# Shaping a minibinder against orotate phosphoribosyltransferase

The target, orotate phosphoribosyltransferase from Clostridia: MKREEIEKMLKETGVIQEGHFVLTSGRHANIYMQCAKVLQYPEYAAKLAGEIAEKWKDTEIDVVIGPALGGVVLSYAAAEQIGVRSLFSERKNGSMQLRRGFDIKKGEKVLIVEDVVTTGGSVKEVIELMEEKKADIVGISSIIDRSSGNADFKYQFKPLLKVDIKSYKANECELCQKGIPVTRPGSRA

The starting binder, 88 residues long: GEEDEDELDRDERREEYEILYQAFMNYFRARMSKGGLSREFREEARRLFRNIEEVFQEEEEAFQREEREEDERDRDSDRRRRRRSSSS

This is the structural model for those sequences.
């Protein structure tokens, strides 16, 4: 699947929305992203998972893991494409954990997946969890990397698409200066 | 996901996880409706599905708890404001 086909799929499903958004931090942004919107379509989830599997076709993988909730559908779909089992981690009491009877054996080859990498914080917590289990982390994939190069993993990171997003302090927002009204996320869908 | 300082507000986070849960339900149903799946695969998939349902239920309870705590802080702030305005 070509890069342009992935971009078309994300636009058509409304994953990428242009507008004037106010974030919880108080900052303003010109793009809102809801990667979940593409995953609600099983055929699209399968195609994107297949692209991830292709990026790792020459690598031995025993298990695919993603953090809940954003990584759950993708890890399952990618594991299915690769032919291995799927797990998810979850944050409880401020700590990323394997729960539900999930476990990883020492030396198992693990691919970590996420739907969107913003800061990389959740992925880093999964990395730490896998290292505690003495797993062999083969790498990380995501549908979208919007970290602007600031996600520094010590393992190979293969996103399907990199996206740059502009954000502003409220008093420096060009969208406010142009009089563009604030848009609620999802109002264009 | 909700990974950084640009995180969504509470309502937006709840909407995101509801979409993700529905995405999983759609994917699971689509895959389980296909033939040729081994018994072991079906059993493992059903276990994963139940685990996801539990996560969704726990997230919903957490959102409800956060909402109650926010309401309590608002009532406490209102009570303190009324006490100040009634003091002579």
């Amino acid at each position: 699947m070509k890069r342009e086909e992935i971009e078309k799929m994300l636009k058509e499903t409304g994953v990428i929305q242009e507008g004037h958004f106010v974030l919880t931090s108080g900052r303003h942004a010109n793009i809102y992203m809801q990667c979940a919107k593409v995953l609600q379509y099983p055929e699209y989830a399968a195609k994107l998972a297949g692209e991830i599997a292709e990026k790792w076709k020459d690598t031995e993988i025993d298990v695919v893991i993603g953090p809940a909730l954003g990584g759950v559908v993708l890890s399952y779909a990618a594991a299915e494409q690769i032919g291995v089992r799927s797990l998810f981690s979850e944050r409880k009491n401020g700590s990323m954990q394997l729960r539900r009877g999930f476990d990883i054996k020492k030396g198992e080859k693990v691919l970590i997946v996420e739907d969107v990498v913003t800061t990389g914080g959740s992925v880093k917590e999964v990395i730490e969890l896998m290292e505690e289990k003495k797993a062999d982390i083969v790498g990380i994939s995501s549908i979208i990397d919007r970290s602007s190069g600031n996600a520094d993993f010590k393992y190979q990171f293969k996103p399907l698409l990199k996206v740059d997003i502009k954000s502003y302090k409220a008093n420096e927002c060009e969208l406010c200066q142009k009089g563009i009204p604030v848009t609620r996320p999802g109002s264009r869908a | 996901g909700e990974e950084d300082e640009d995180e969504l507000d509470r309502d937006e986070r709840r909407e995101e996880y509801e979409i993700l849960y529905q995405a999983f339900m759609n994917y699971f149903r689509a895959r389980m409706s296909k033939g040729g799946l081994s018994r072991e695969f079906r059993e493992e998939a059903r276990r994963l599905f139940r685990n996801i349902e539990e996560v969704f239920q726990e997230e919903e309870e957490a959102f409800q708890r956060e909402e109650r705590e926010e309401d309590e802080r608002d009532r406490d702030s209102d009570r303190r404001r009324r006490r100040r305005s009634s003091s002579s």

The binder's first helix lies along a target surface that includes Ala36, Leu69 and Tyr76. Its second helix covers target Phe88 and Arg100, while its N-terminal loop reaches target Thr118. All structures and binding effects here are a model's predictions, not measurements.

## Candidate 1

Binder Asp4, in the N-terminal loop, hydrogen-bonds to target Thr118. What does Asp4→Asn do?

Result: The design is about as likely to bind, by the model, so the start remains the running best. Asn4 only grazes Thr118, suggesting that this hydrogen bond matters little.

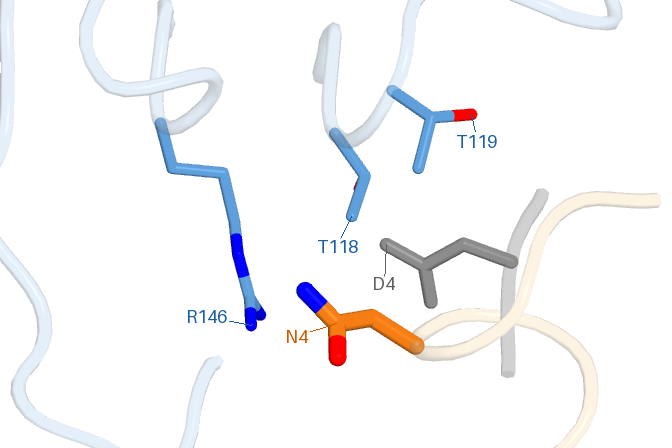
Asp4→Asn, with the old side chain gray, the new one orange, and target Thr118, Thr119 and Arg146 blue. Here and below, any dashes link polar atoms that lie close in one sampled model; the text follows the consensus of the predictions, so the two can differ.

## Candidate 2

Binder loop residue Glu7 brushes target Thr24, and second-helix Asn51 rests on target Phe88 and Arg100. How does Glu7→Ile/Asn51→Tyr fare?

Result: The modelled likelihood of binding hardly moves, and neither swap is kept. Ile7 meets target Leu23 and Tyr32, and Tyr51 adds target Phe102, but these extra contacts bring no evident benefit.

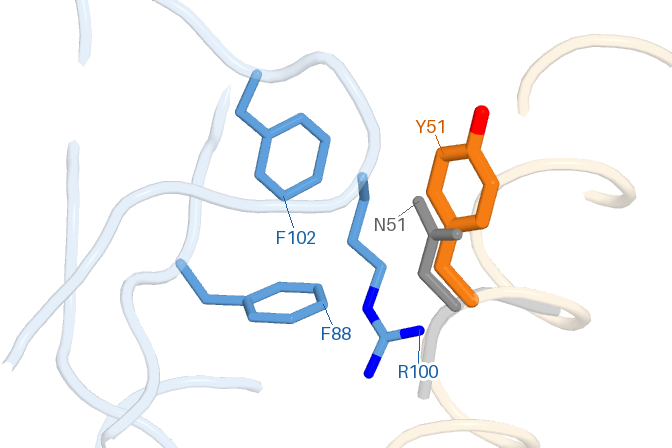
Asn51→Tyr beside target Phe88, Arg100 and Phe102.

## Candidate 3

In the binder's first helix, Tyr17 touches target Leu69. Tyr27 nestles among target Pro42, Ala45, Val73, Tyr76 and Ala77 and hydrogen-bonds to Glu80. What follows from Tyr17→Phe/Tyr27→Asp?

Result: By the model, binding is less likely, and the pair is dropped. The binder cannot be placed reliably. A plausible cause is that Asp27 removes a well-packed ring and brings negative charge near Glu80, though neither swap is tested alone.

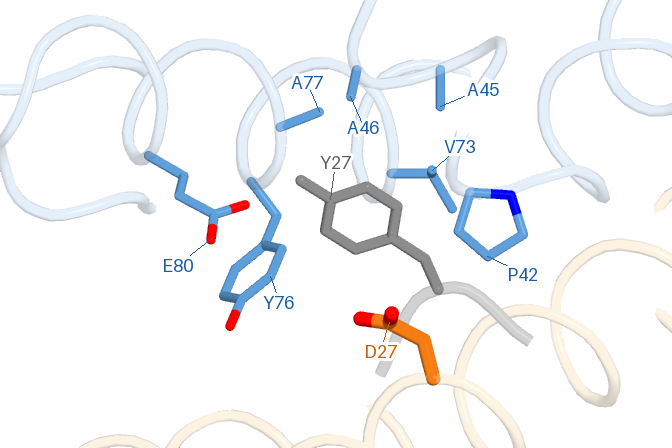
Tyr27→Asp with target Pro42, Val73, Tyr76 and Glu80.

## Candidate 4

Binder loop residue Glu5 has no lasting contact with the target. Does Glu5→Asp matter?

Result: Predicted binding is essentially unchanged, and Glu5 stays. Asp5 keeps the charge and likewise finds no steady partner.

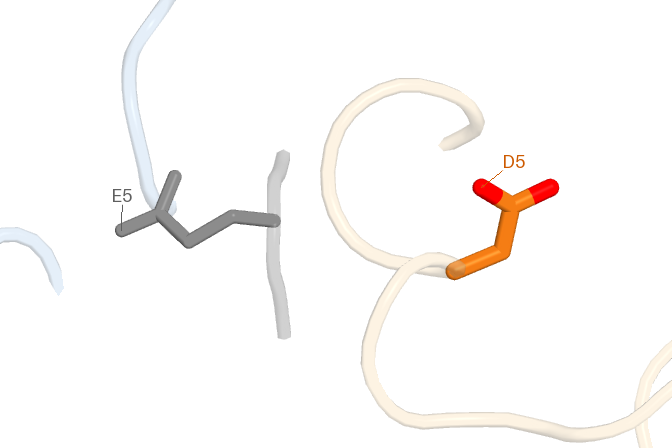
Glu5→Asp, with the old binder overlaid on the new pose and no target residue near enough to draw.

## Candidate 5

In the binder's loop, Glu5 is unengaged and Asp9 skims target Thr24. First-helix Leu20 sits against target Ala36, Leu69 and Gly70. What about Glu5→Ala/Asp9→Leu/Leu20→Ala?

Result: This candidate is less likely to bind, by the model, and is discarded. No dependable arrangement of the complex emerges. Losing leucine's nonpolar bulk at position 20 is a reasonable suspect, but the loop swaps could contribute.

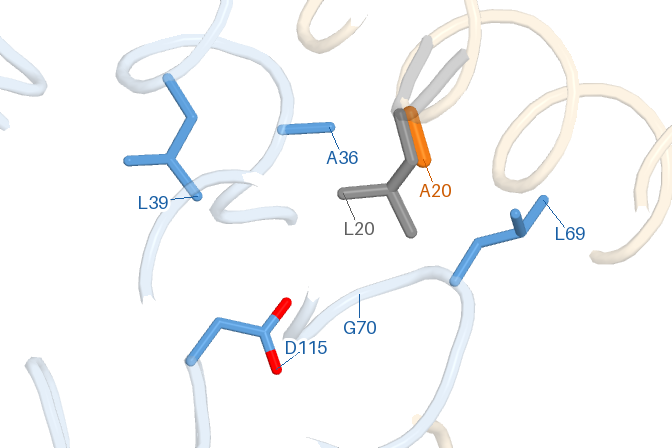
Leu20→Ala near target Ala36, Leu39, Leu69 and Gly70.

## Candidate 6

Binder Glu5 lacks a partner, Leu20 touches target Ala36, Leu69 and Gly70, and second-helix Ala45 just reaches target Tyr76. What comes of Glu5→Asp/Leu20→Phe/Ala45→Met?

Result: The model finds binding about equally likely, so the running best stands. Phe20 keeps leucine's partners, and binder Met45 leans on Tyr76. Position 20 apparently tolerates a larger nonpolar side chain.

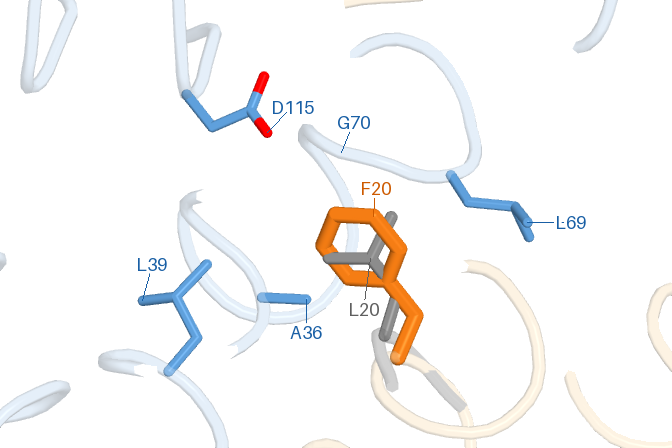
Leu20→Phe near target Ala36, Leu39, Leu69 and Gly70.

## Candidate 7

Ile19, in the binder's first helix, contacts target Gln34, Ala36 and Lys37. Binder Asn51 lies on target Phe88 and Arg100. How does Ile19→His/Asn51→Leu compare?

Result: It is more likely to bind, by the model, and becomes the running best. His19 only grazes Ala36, Leu51 adds target Phe102, and binder Arg47 hydrogen-bonds to the Arg100 backbone. Leucine may suit this aromatic patch, but tyrosine also reaches Phe102 in candidate 2, so that contact alone is no explanation.

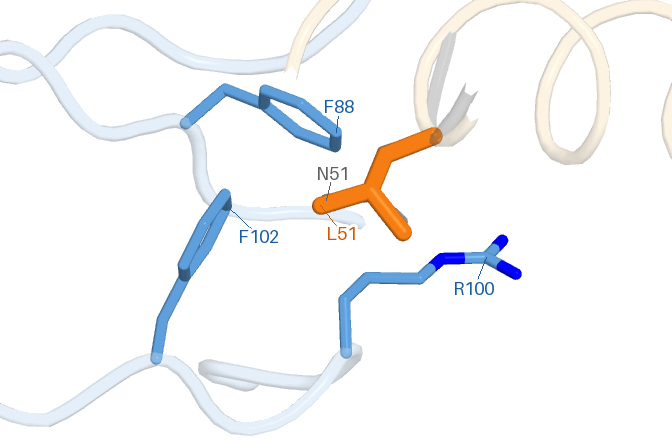
Asn51→Leu beside target Phe88, Arg100 and Phe102.

## Candidate 8

Binder Glu16, in the first helix, sits near the similarly charged target Asp115. Binder His19 brushes target Ala36, and second-helix Glu54 forms a salt bridge with target Arg100. What does Glu16→Gly/His19→Asn/Glu54→Arg do?

Result: Binding becomes far less likely, by the model, and the swaps are rejected. Gly16 has no steady contact, Asn19 makes only faint ones, and Arg54 faces Arg100, which loses its bond to binder Arg47. Repulsion replacing attraction probably hurts, and glycine may also loosen the helix.

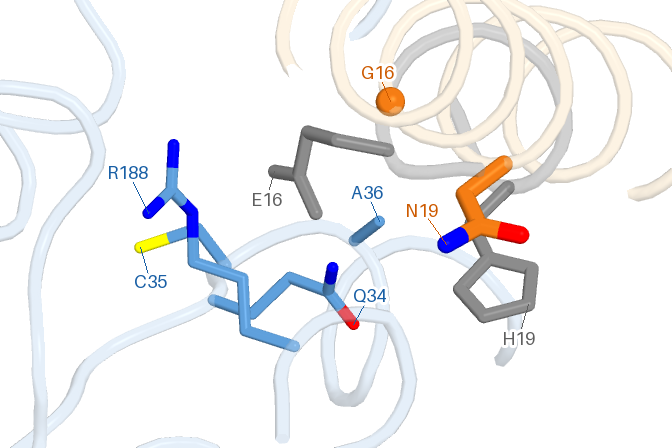
Glu16→Gly/His19→Asn with target Gln34, Cys35, Ala36 and Arg188.

## Candidate 9

Binder Leu20 still rests on target Ala36, Leu69 and Gly70. What happens with Leu20→Met alone?

Result: The model makes this design more likely to bind, and it is carried forward. Met20 retains those partners and adds target Leu39. Its long, flexible side chain seems to fill space that neither leucine nor phenylalanine uses as well.

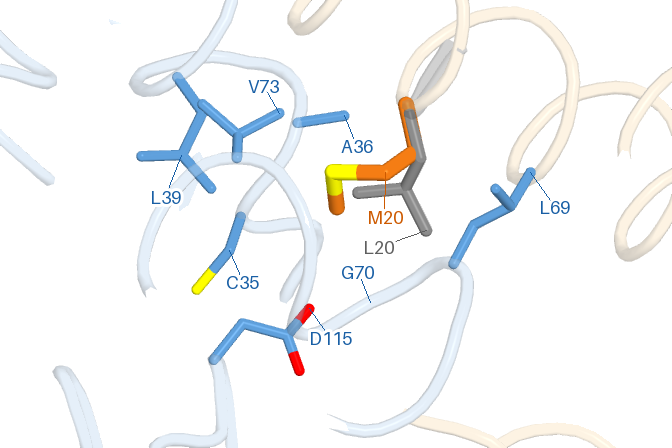
Leu20→Met among target Ala36, Leu39, Leu69, Gly70 and Val73.

## Candidate 10

Early in the binder's first helix, Asp11 has no steady partner, while Glu15 and Glu16 lightly touch target Gly186 and Gln34, respectively. How does Asp11→Pro/Glu15→Asp/Glu16→Tyr fare?

Result: It is less likely to bind, by the model, and is set aside. Tyr16 lies against Gln34 and hydrogen-bonds to target Asp115, while Pro11 and Asp15 make no lasting contact. These contacts do not explain the decline.

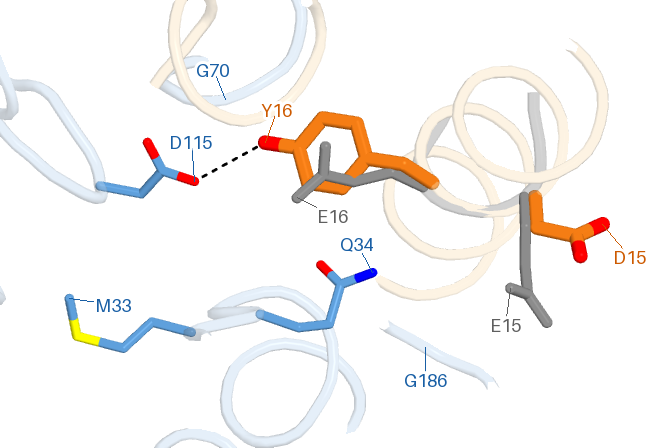
Glu15→Asp/Glu16→Tyr with target Gln34, Asp115 and Gly186.

## Candidate 11

Binder loop residue Glu2 forms a salt bridge with target Arg91. Binder Glu16 grazes target Gln34, and second-helix Val55 touches target Leu69 and Phe88. What follows from Glu2→Ser/Glu16→Lys/Val55→Ile?

Result: By the model, this candidate is much less likely to bind, and the running best holds. Ser2 hydrogen-bonds to target Ser122, Lys16 still grazes Gln34, and Ile55 adds target Glu90. Charge reversal at 16 or crowding at 55 could be responsible, but the contacts do not settle it.

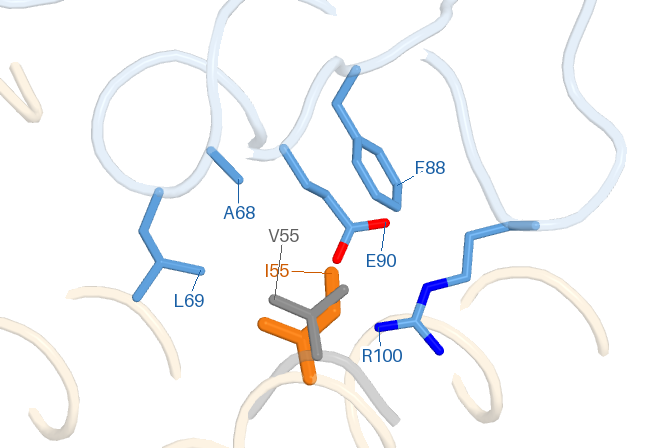
Val55→Ile beside target Leu69, Phe88 and Glu90.

## Candidate 12

Binder Glu2 pairs with target Arg91, and binder Tyr17 touches target Leu69. Binder Glu3 hydrogen-bonds along target Thr118 to Gly121, near the acidic Glu114. What does Glu2→Ser/Glu3→Asp/Tyr17→Arg bring?

Result: Binding is more likely, by the model, giving a new running best. Ser2 hydrogen-bonds to target Glu114 and Ser122, Asp3 bonds to the backbone from Thr118 through Gly121, and Arg17 keeps Leu69. The shorter acid may fit the loop's backbone amides with less repulsion from Glu114, although its share is not isolated.

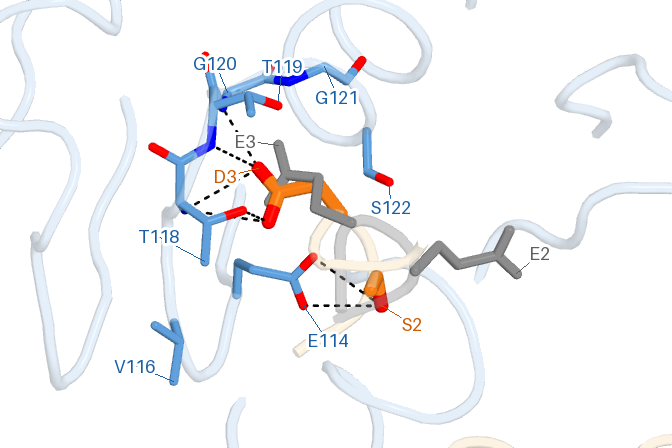
Glu2→Ser/Glu3→Asp with target Glu114 and Thr118 through Ser122.

## Candidate 13

In the binder's first helix, Phe24 covers target Val72, Val73 and Tyr76. Binder Arg31 forms a salt bridge with target Glu80, and second-helix Glu59 is unengaged. What about Phe24→Leu/Arg31→Leu/Glu59→Ala?

Result: The design is far less likely to bind, by the model, and is not kept. Leu24 retains only Val73, Leu31 trades Glu80 for Tyr76, and Ala59 stays unengaged. Lost aromatic packing is a likely cause, especially as binder Lys34 takes over the bridge to Glu80.

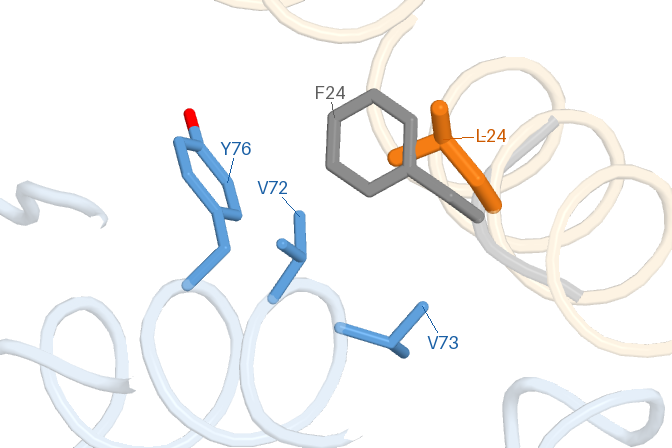
Phe24→Leu against target Val72, Val73 and Tyr76.

## Candidate 14

Binder loop residue Asp6 hydrogen-bonds through its backbone to target Thr24. Binder Arg31 pairs with target Glu80, and second-helix Leu48 touches target Tyr76 and Phe88. How does Asp6→Val/Arg31→Leu/Leu48→Tyr compare?

Result: More likely to bind, by the model, it becomes the running best. Val6 meets target Phe21, Leu23 and Tyr32, and Leu31 rests on Tyr76. Tyr48 keeps leucine's partners, adds target Phe102 and hydrogen-bonds to target Ser86. Broader nonpolar packing at 6 and 48 may explain the gain. Arg31→Leu is tolerated here, which points further toward Phe24→Leu as the trouble in candidate 13.

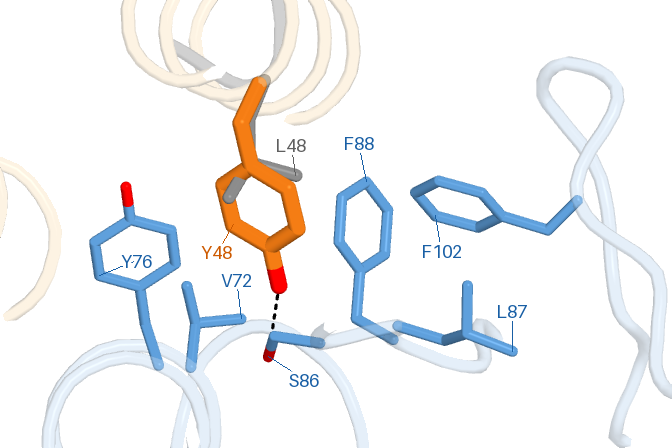
Leu48→Tyr among target Tyr76, Ser86, Phe88 and Phe102.

## Candidate 15

Binder Glu16 now hydrogen-bonds to target Tyr32. What does Glu16→Tyr do by itself?

Result: The model finds binding less likely, so Glu16 stays. Tyr16 again engages target Gln34 and Asp115, but the Tyr32 bond disappears and binder Asp4 loses contacts with target Leu23 and Thr24. Since candidates with glycine or lysine here also decline, glutamate's charge or shape may matter more than any single contact.

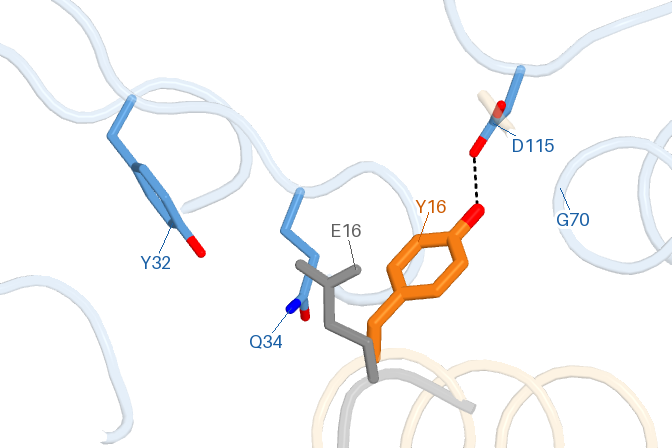
Glu16→Tyr with target Tyr32, Gln34, Gly70 and Asp115.

## Candidate 16

Binder Arg17 touches target Leu69, and first-helix Ala23 fits against target Leu39 and Gln40. Binder Leu51 contacts target Phe88, Arg100 and Phe102. What comes of Arg17→Gly/Ala23→Leu/Leu51→Phe?

Result: This version is less likely to bind, by the model, and is dropped. Gly17 loses Leu69, Phe51 keeps the same partners, and binder Leu23 adds target Ala36 and Val73 while binder Met20 loses Ala36. The larger residue at 23 may displace Met20, and glycine may weaken the helix.

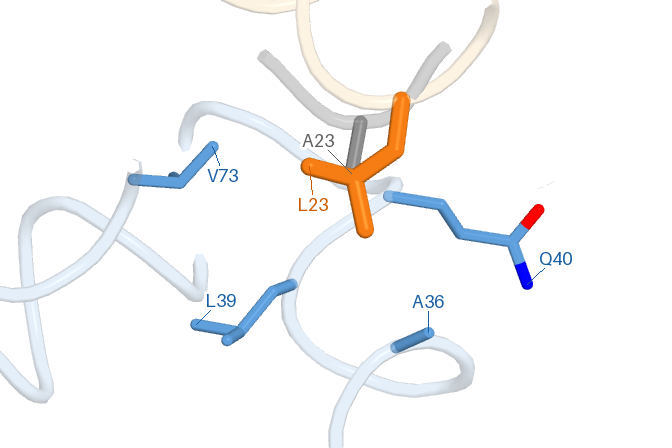
Ala23→Leu beside target Ala36, Leu39, Gln40 and Val73.

## Which design comes out on top?

Candidate 14 is the overall best, far more likely to bind than the start, by the model. It combines the swaps of candidates 7, 9, 12 and 14.

Its sequence: GSDDEVELDRDERREEREHMYQAFMNYFRALMSKGGLSREFREEARRYFRLIEEVFQEEEEAFQREEREEDERDRDSDRRRRRRSSSS

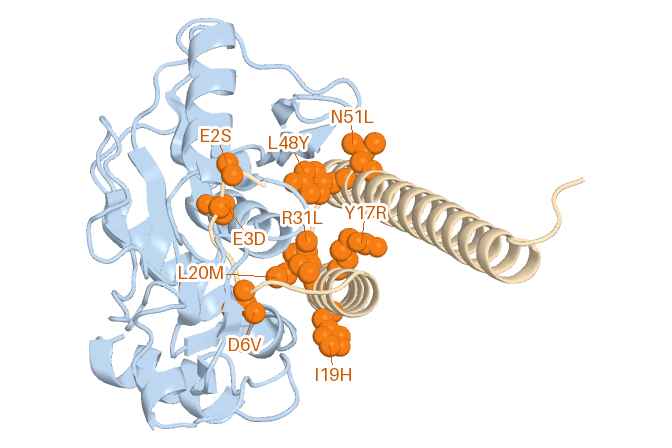
The final complex, with the target pale blue, the binder pale orange, and side chains that differ from the start as orange spheres.

## What does this target want from a binder?

The predictions favor a nonpolar core spread over both binder helices. On the first, that means flexible Met20, small Ala23, and aromatic Phe24 and Tyr27. On the second, Tyr48, Leu51, Ile52 and Val55 surround target Phe88. Only Met20's benefit is isolated by a single swap, so the other preferences rest on grouped swaps or modelled contacts.

Around this core, the predictions favor short polar residues at binder positions 2 and 3 for hydrogen bonding to target Thr118 through Ser122. They also favor a nonpolar binder residue at 6, facing target Phe21, Leu23 and Tyr32. Glutamate is preferred at binder position 16, and at 54 opposite target Arg100.

They argue against shrinking binder positions 20, 24 or 27, putting glycine in the first helix, or setting a positive charge against target Arg100. Extra contacts alone are a poor guide, since several candidates gain them with no improvement in predicted binding.